Q: What is the target, and where is the binder meant to sit?

A: It is a CSN8/PSMD8/EIF3K domain-containing protein from Endopterygota, possibly just one domain of it. The site is mostly helical, and the binder is a nanobody.

Q: Here is the target sequence: MAEAMKQTVGSMLKGIERYNPDNLPTLERYVEVQSRENSYDLEANLAVLKLYQFNPLSFNIDITCQILLKALTNLPHTDFILCKCLLYDKQKKSKEI

And here is the starting nanobody: QVQLVESGGGSVQAGGSLRLSCAASGTTASDYSVGWFRQAPGKEREGVAALQPEFELTYYADSVKGRFTVSLDNAKNTVYLQMNSLKPEDTALYYCAARKDFNGRKLRPERYDYWGQGTQVTVSA

A model of the two together, with the target as the first chain:
């Protein structure tokens, strides 16, 4: 269940672990579960986007699309804007290199 | 108390197959990350495969990808390692291990709390 996963994911968002790219597989699966179980965890989803920001070789377009779609379909609309700002700045810089 | 008992080791010719079993007791294996590790003579223990059942995730060392498969049978509370296309360099003492903390890499032996006794796998050329 997404609730049990939330406890595990919560430990990955604390302290320095939120910057550990080795947690990406677990966090990415949690993004996928949110779509299936109609749940929404913005903090975890932003953590994924932040990890991509600092680890560009780990970027996953399918997961990113799921995060954006989930943010767009949930209130408040500021969530989608925040996700978009994180992606736009890094994606633009990556392409210009 | 969490206990892990490996079985299914043995001798096989190169190209052969074996299936290792890790029977868990004192807990539910699906509540843990369960990993398989191996140690060849004169070498350090290395991660082979791991399973994170709650998230339906599996992890494999590059040297075994496509040849080994890790799985869980919840009814038997047993984790399996199916080993196909075995090579002499797969010869080692294989251990099952479990951890509750899911942070970081899953194939690092120092992160695991509970260990089995090991089962020997020998692959002859």
């Amino acid at each position: 269940m997404a609730e049990a996963m939330k406890q595990t994911v919560g430990s990955m968002l604390k302290g320095i672990e939120r910057y550990n790219p080795d947690n990406l597989p677990t966090l990415e699966r949690y993004v996928e579960v949110q779509s299936r179980e109609n749940s929404y965890d913005l903090e975890a989803n932003l953590a994924v986007l932040k990890l991509y920001q600092f680890n560009p070789l780990s970027f996953n377009i399918d997961i990113t699309c799921q995060i954006l779609l989930k943010a767009l379909t949930n209130l408040p609309h500021t969530d989608f804007i925040l996700c978009k700002c994180l992606l736009y700045d890094k994606q633009k810089k990556s392409k210009e290199i | 108390q969490v206990q892990l008992v490996e079985s299914g080791g043995g001798s096989v010719q190169a190209g052969g197959s074996l299936r290792l079993s890790c029977a868990a007791s004192g807990t539910t294996a699906s509540d843990y990350s369960v990993g398989w590790f191996r140690q060849a003579p004169g070498k350090e223990r290395e991660g082979v495969a791991a399973l994170q059942p709650e998230f339906e995730l599996t992890y494999y060392a590059d040297s075994v990808k496509g040849r080994f498969t890790v799985s869980l049978d919840n009814a038997k509370n047993t984790v399996y390692l199916q080993m196909n296309s075995l090579k002499p360099e797969d010869t080692a003492l294989y251990y099952c291990a479990a951890r509750k903390d899911f942070n970081g890499r899953k194939l690092r032996p120092e992160r695991y709390d509970y260990w089995g006794q090991g089962t020997q796998v020998t692959v002859s050329a």

How do they meet?

A: All structures and changes in binding here are computed predictions, unconfirmed by measurement. Numbering runs sequentially along each chain, without an antibody scheme. The nanobody's CDR2 loop lies against target residues including Met5, Thr8, Pro25, Thr26 and Arg29, while CDR3 reaches the target's Met12, Asp22 and Asn23. Each mutant is built on, and compared with, the best nanobody so far, the incumbent.

Q: What does Tyr32Leu in CDR1 do?

A: It ranks far lower, with no reliable placement on the target. Tyr32 has no steady target contact, so the contacts do not explain this.

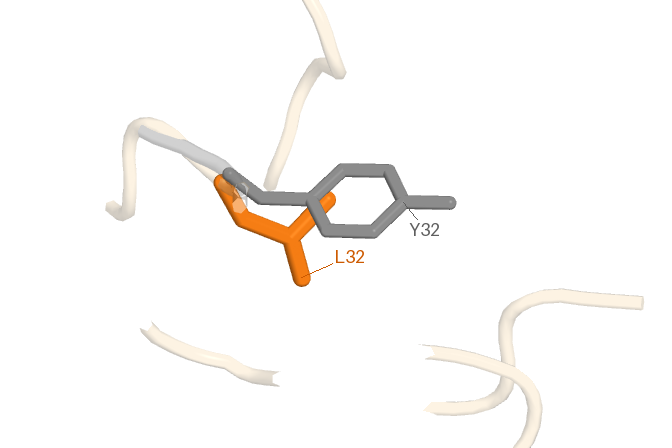
Tyr32Leu, with the old side chain gray and the new one orange; target residues, blue in close-ups, are too distant to appear. Dashes in these pictures mark polar contacts in a single prediction; the discussion ignores those that don't recur across predictions.

Q: And Phe55Glu in CDR2?

A: It comes out far behind in the prediction. The Phe55 ring rests against the target's Met5, Thr8, Val9, Thr26 and Arg29, and its backbone hydrogen-bonds to that arginine. The mutant has no convincing docked position, probably because a charged carboxylate suits this largely nonpolar patch poorly.

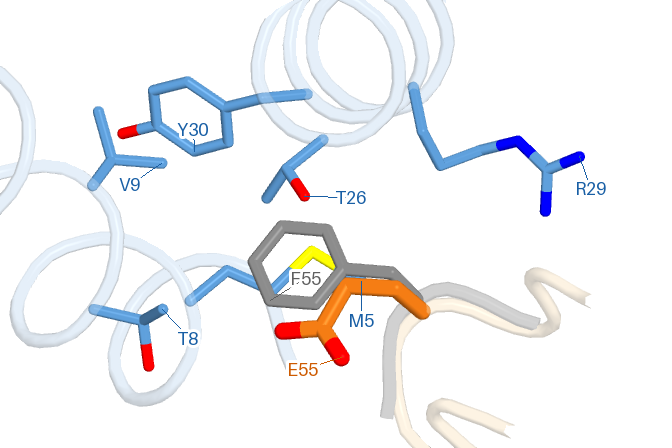
Phe55Glu, overlaid among target Met5, Thr8, Val9, Thr26, Arg29 and Tyr30.

Q: What about Arg105Thr in CDR3?

A: This ranks far lower. Arg105 lies against the target's Asp22 and forms a salt bridge with it. Threonine is short and neutral, so lost reach or charge may be why the complex becomes uncertain.

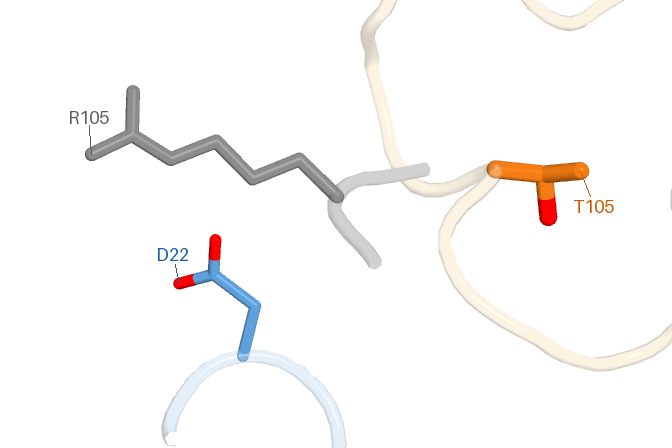
Arg105Thr, overlaid beside target Asp22.

Q: How do Phe55Leu, Asn103Gly and Arg105Ser fare together?

A: They fall far behind, without a dependable pose. Besides the aromatic ring and the salt bridge, they remove the Asn103 side chain, which hydrogen-bonds to target Ser11 and Asn23 and touches target Met12 and Glu17. No single replacement can be blamed.

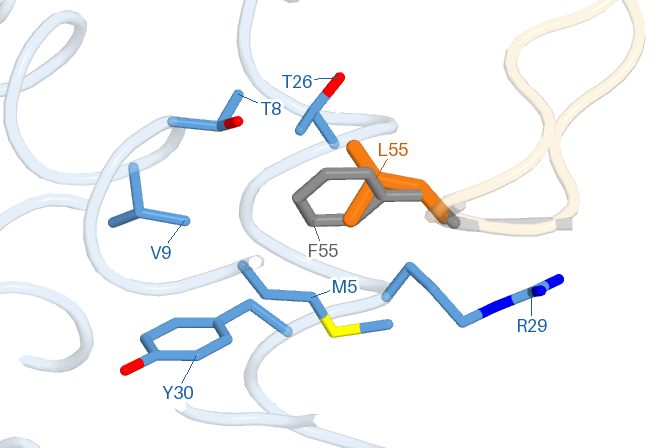
Phe55Leu, overlaid near target Met5, Thr8, Val9, Thr26 and Arg29.

Q: And Phe55Tyr, Glu56Ile and Gly104Ser?

A: The mutant ranks far lower and cannot be placed confidently. In the incumbent, the backbones of Glu56 and Gly104 hydrogen-bond to target Arg29 and Asn23, respectively. New side chains might distort those loops, or tyrosine's hydroxyl might fit the phenylalanine site badly.

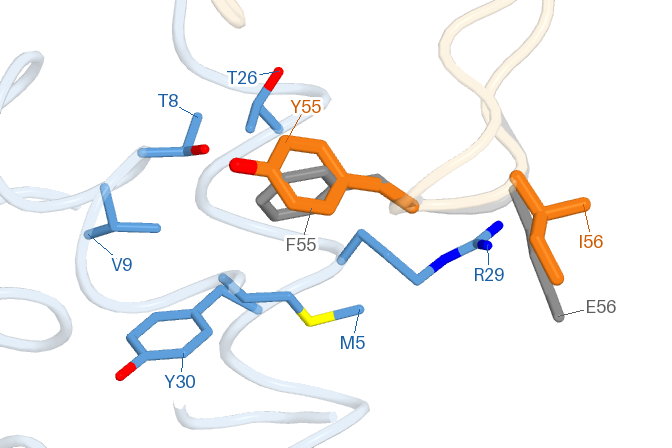
Phe55Tyr and Glu56Ile, overlaid near target Met5, Thr8, Thr26 and Arg29.

Q: What happens with Tyr59Arg in CDR2?

A: The prediction puts it far behind. Tyr59 leans on the target's Pro25, a common pairing of rings. Flexible, charged arginine presumably substitutes poorly, and no clear binding arrangement emerges.

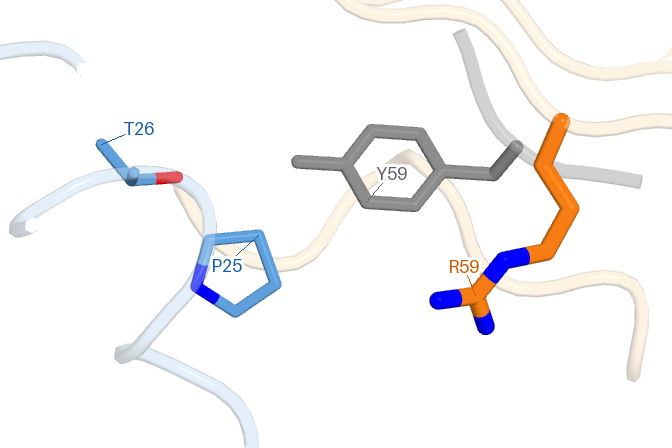
Tyr59Arg with target Pro25 and Thr26.

Q: What of Phe55Leu, Leu57Asn and Gly104Arg?

A: They rank far lower, leaving the docking unresolved. Leu57 normally covers target Pro25 and Arg29, so making it polar while shrinking Phe55 plausibly erodes CDR2's nonpolar surface. Arginine at 104 could also crowd CDR3.

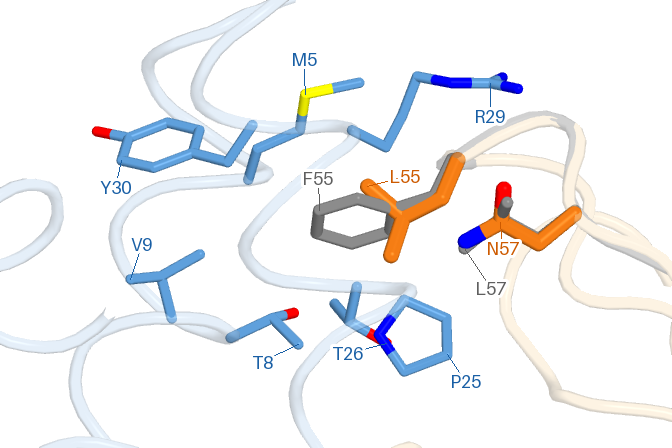
Phe55Leu and Leu57Asn, overlaid near target Met5, Pro25, Thr26 and Arg29.

Q: And Glu56Ala alone?

A: It comes out far behind, with no trustworthy pose. Glu56 contacts target Arg29 through its backbone, which alanine could also do, so the contacts leave this unexplained. The negative charge may help near that arginine.

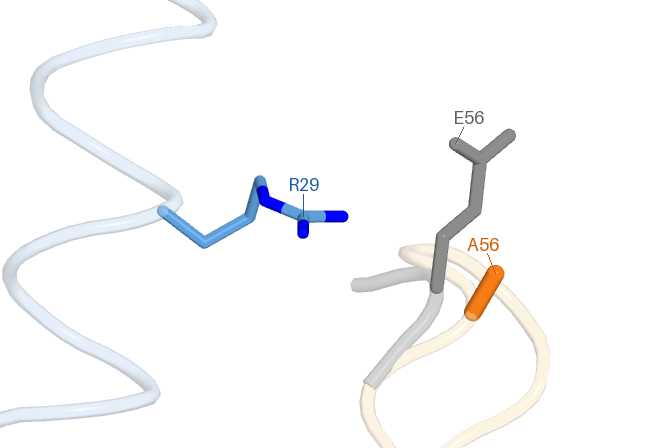
Glu56Ala, overlaid beside target Arg29.

Q: How about Phe102Gln, Asn103Ser and Arg105Lys, all in CDR3?

A: This mutant ranks higher and becomes the incumbent. Gln102 rests on target Thr8 as phenylalanine does. Ser103 gives up asparagine's hydrogen bonds and only grazes target Met12, Glu17 and Asn23, while Lys105 stays against target Asp22 without the salt bridge. Elsewhere, the binder's Glu54 gains a hydrogen bond to target Thr8. Smaller CDR3 side chains may let the nanobody settle better, but their effects cannot be separated.

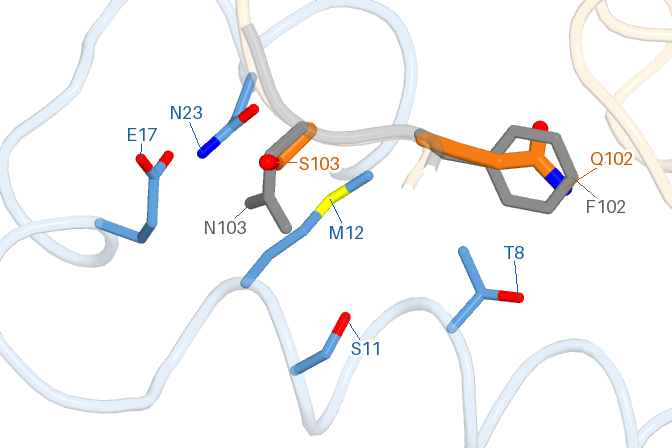
Asn103Ser and Phe102Gln with target Thr8, Ser11, Met12, Glu17 and Asn23.

Q: What do Asp31Arg, Glu56Gly and Lys105Tyr do on that background?

A: They rank far lower. In CDR1, Asp31 has no steady contact, and arginine merely brushes target Gln7. Gly56 loses the backbone hydrogen bond to target Arg29. Tyr105 sits on target Pro25 instead of Asp22, which now pairs with the binder's Arg108. The binder's Glu54 also loses its hold on target Ala4 and Met5, suggesting that CDR2 loosens.

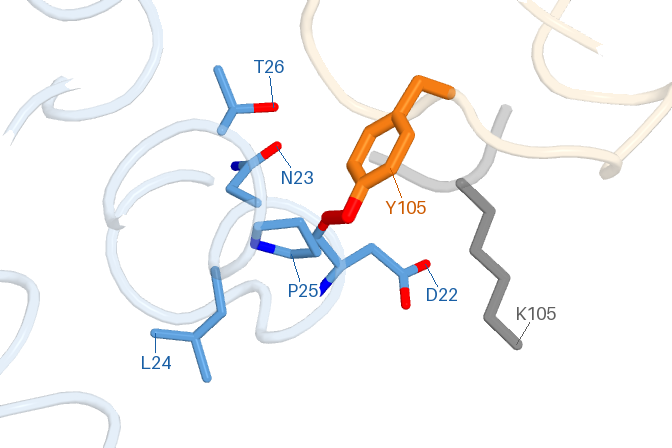
Lys105Tyr with target Asp22, Asn23, Leu24, Pro25 and Thr26.

Q: And Glu54Pro, Ser103Asp and Gly104Asp?

A: These come out far behind, with the placement uncertain. Proline cannot reproduce Glu54's hydrogen bonding to target Thr8 and the Met5 backbone, and the new aspartates may be repelled by the target's Glu17 and Asp22.

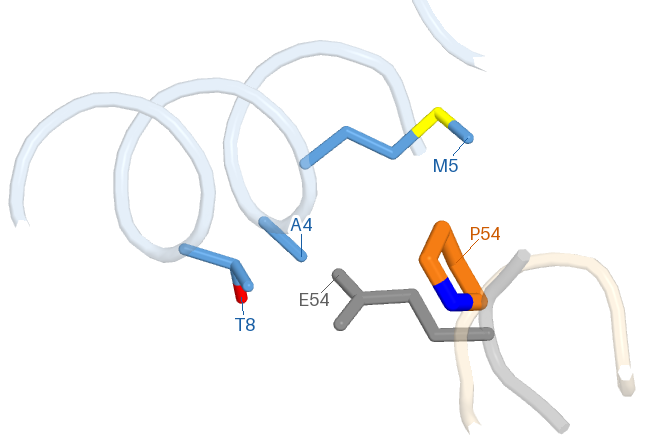
Glu54Pro, overlaid near target Ala4, Met5 and Thr8.

Q: What about Tyr59Trp, Ser103Lys and Gly104Arg?

A: That combination ranks far lower and yields no reliable complex. Every replacement adds bulk, which could disturb Tyr59's fit on target Pro25 or CDR3's close approach to target Asn23.

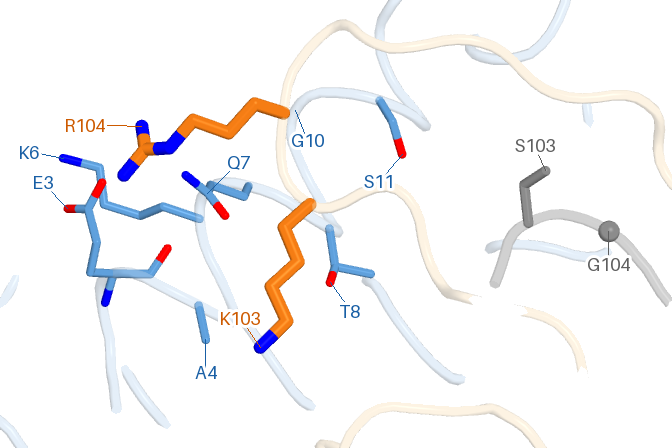
Gly104Arg and Ser103Lys, overlaid with target Glu3, Ala4, Gln7, Thr8 and Ser11 in view.

Q: How do Tyr32Leu, Glu54Arg and Arg99Lys fare?

A: They come out ahead in the prediction, and all are carried forward. Binder positions 32 and 99, the latter in CDR3, have no steady target contact before or after. Arg54 loses glutamate's hydrogen bonds and only skims target Met1, Ala4 and Met5, while the binder's Lys105 gains a salt bridge to target Asp22. The contacts do not clearly explain the gain. Tyr32Leu, so costly alone in the starting design, is tolerated in this company.

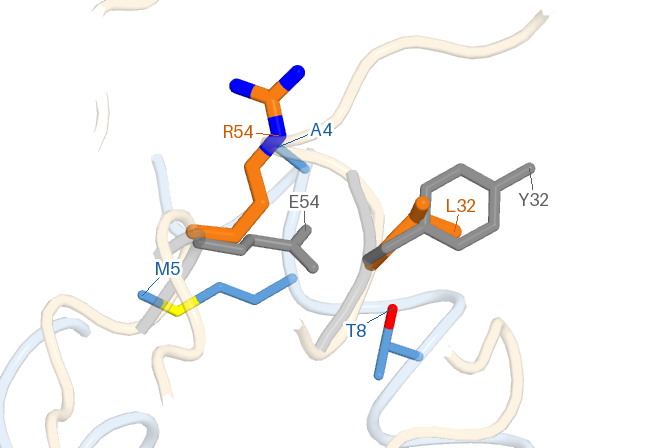
Glu54Arg and Tyr32Leu with target Ala4, Met5 and Thr8.

Q: And Arg54Tyr, Ser103His and Gly104Lys?

A: The mutant ranks far lower, without a credible pose. In the incumbent, Ser103 now nestles against target Met12, and Gly104 still bonds to target Asn23. Larger residues may not fit there, though the tyrosine could contribute too.

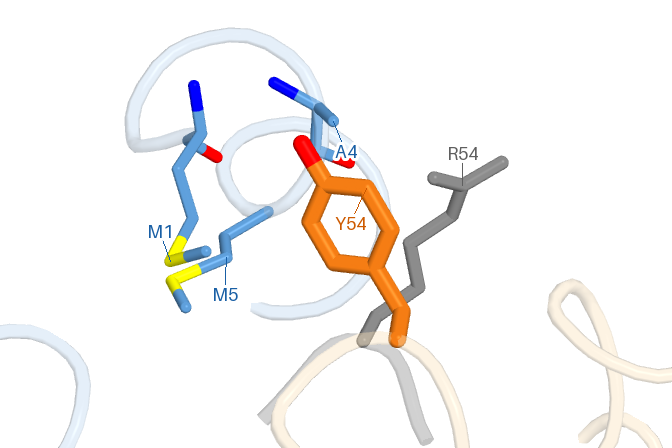
Arg54Tyr, overlaid near target Met1, Ala4 and Met5.

Q: What does Ser33Val in CDR1 do?

A: It ranks higher and joins the incumbent. Neither residue makes steady contact with the target, yet the interface shifts. The binder's Arg54 now lies against target Ala4 and hydrogen-bonds to target Thr8, and its Glu56 gains a salt bridge to target Arg36, while Lys105 loses its bridge to target Asp22. Nonpolar, branched valine may act indirectly by supporting the neighboring loops.

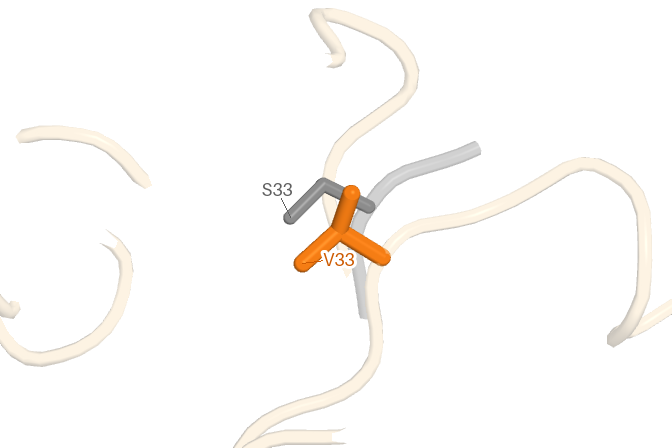
Ser33Val, with no target residue near enough to be drawn.

Q: And Gly104Pro?

A: It falls far behind in the prediction. Proline touches target Asp22 and Asn23 but loses glycine's backbone hydrogen bond to the latter. The binder's Tyr59 and Ser103 also come away from target Pro25 and Met12. Proline's rigid ring and missing amide hydrogen are plausible causes.

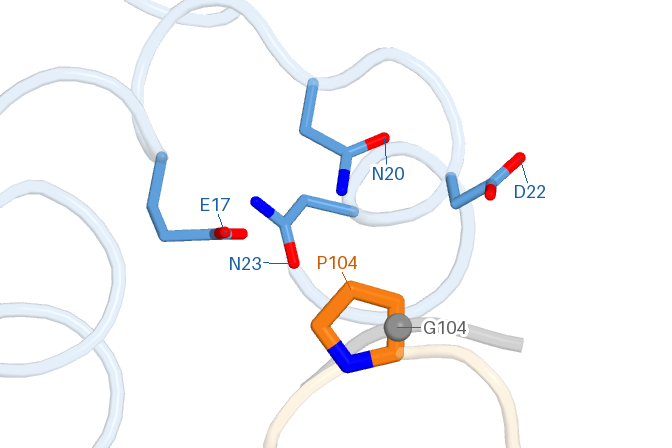
Gly104Pro with target Glu17, Asn20, Asp22 and Asn23.

Q: What about Gln102Phe, Lys105Arg and Arg111Lys in CDR3?

A: Together they rank far lower. Phe102 keeps the contact with target Thr8, Arg105 restores the salt bridge to target Asp22, and position 111 has no steady contact either way. However, the binder's Arg54, Glu56 and Ser103 lose their respective links to target Thr8, Arg36 and Met12, which may outweigh the restored bridge.

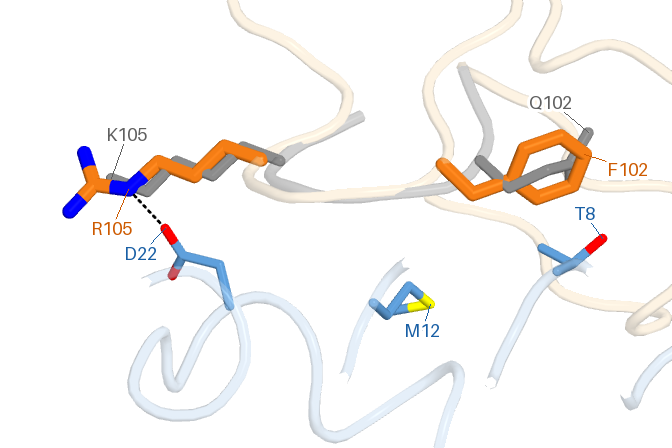
Gln102Phe and Lys105Arg with target Thr8, Met12 and Asp22.

Q: And Arg54Gly, Glu56Gly and Gln102Phe?

A: This mutant comes out far behind. Phe102 reaches target Met12 as well as Thr8, and the binder's Lys105 regains its salt bridge, though Ser103 leaves that methionine. The glycines hardly reach the target, forfeiting contact with its Ala4 and bonds to its Thr8, Arg29 and Arg36. A stripped, more flexible CDR2 is a likely cost.

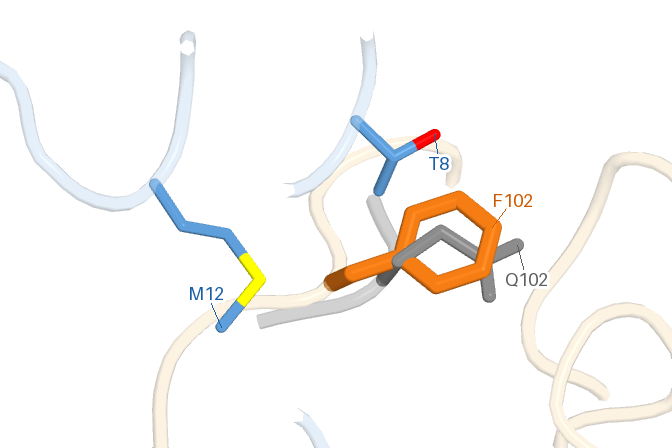
Gln102Phe with target Thr8 and Met12.

Q: Which design is best overall?

A: The one carrying Tyr32Leu, Ser33Val, Glu54Arg, Arg99Lys, Phe102Gln, Asn103Ser and Arg105Lys. It ranks far higher than the start, and its interface is confidently predicted.

Its sequence is: QVQLVESGGGSVQAGGSLRLSCAASGTTASDLVVGWFRQAPGKEREGVAALQPRFELTYYADSVKGRFTVSLDNAKNTVYLQMNSLKPEDTALYYCAAKKDQSGKKLRPERYDYWGQGTQVTVSA

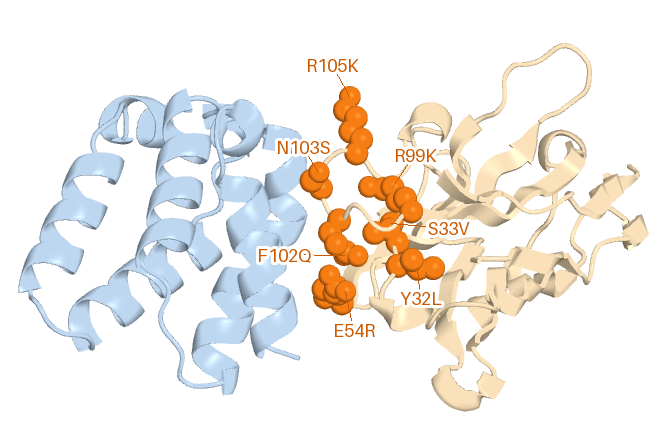
The whole final complex, target pale blue and binder pale orange, with side chains that differ from the start as orange spheres.

Q: So what does this target want from a binder?

A: The predictions favor a nonpolar CDR2 core: phenylalanine at 55 against the target's Met5, Val9 and Thr26, leucine at 57 on its Arg29, and tyrosine at 59 on its Pro25. Around that core, Gln52, never varied, hydrogen-bonds to target Thr26, Arg54 reaches target Thr8, and Glu56 engages target Arg29 and Arg36. Valine is preferred to serine at 33, apparently as indirect support.

In CDR3, they favor glycine at 104 for its backbone bond to target Asn23. Glutamine at 102, small serine at 103 and long, positive lysine at 105 suit the target's Thr8, Met12 and Asp22, though they are supported only as a set.

They disfavor glutamate at 55, alanine at 56, arginine at 59, proline at 104 and threonine at 105, along with combinations that put bulk or charge at 103 and 104. A salt bridge to target Asp22 does not appear worth sacrificing CDR2's contacts for.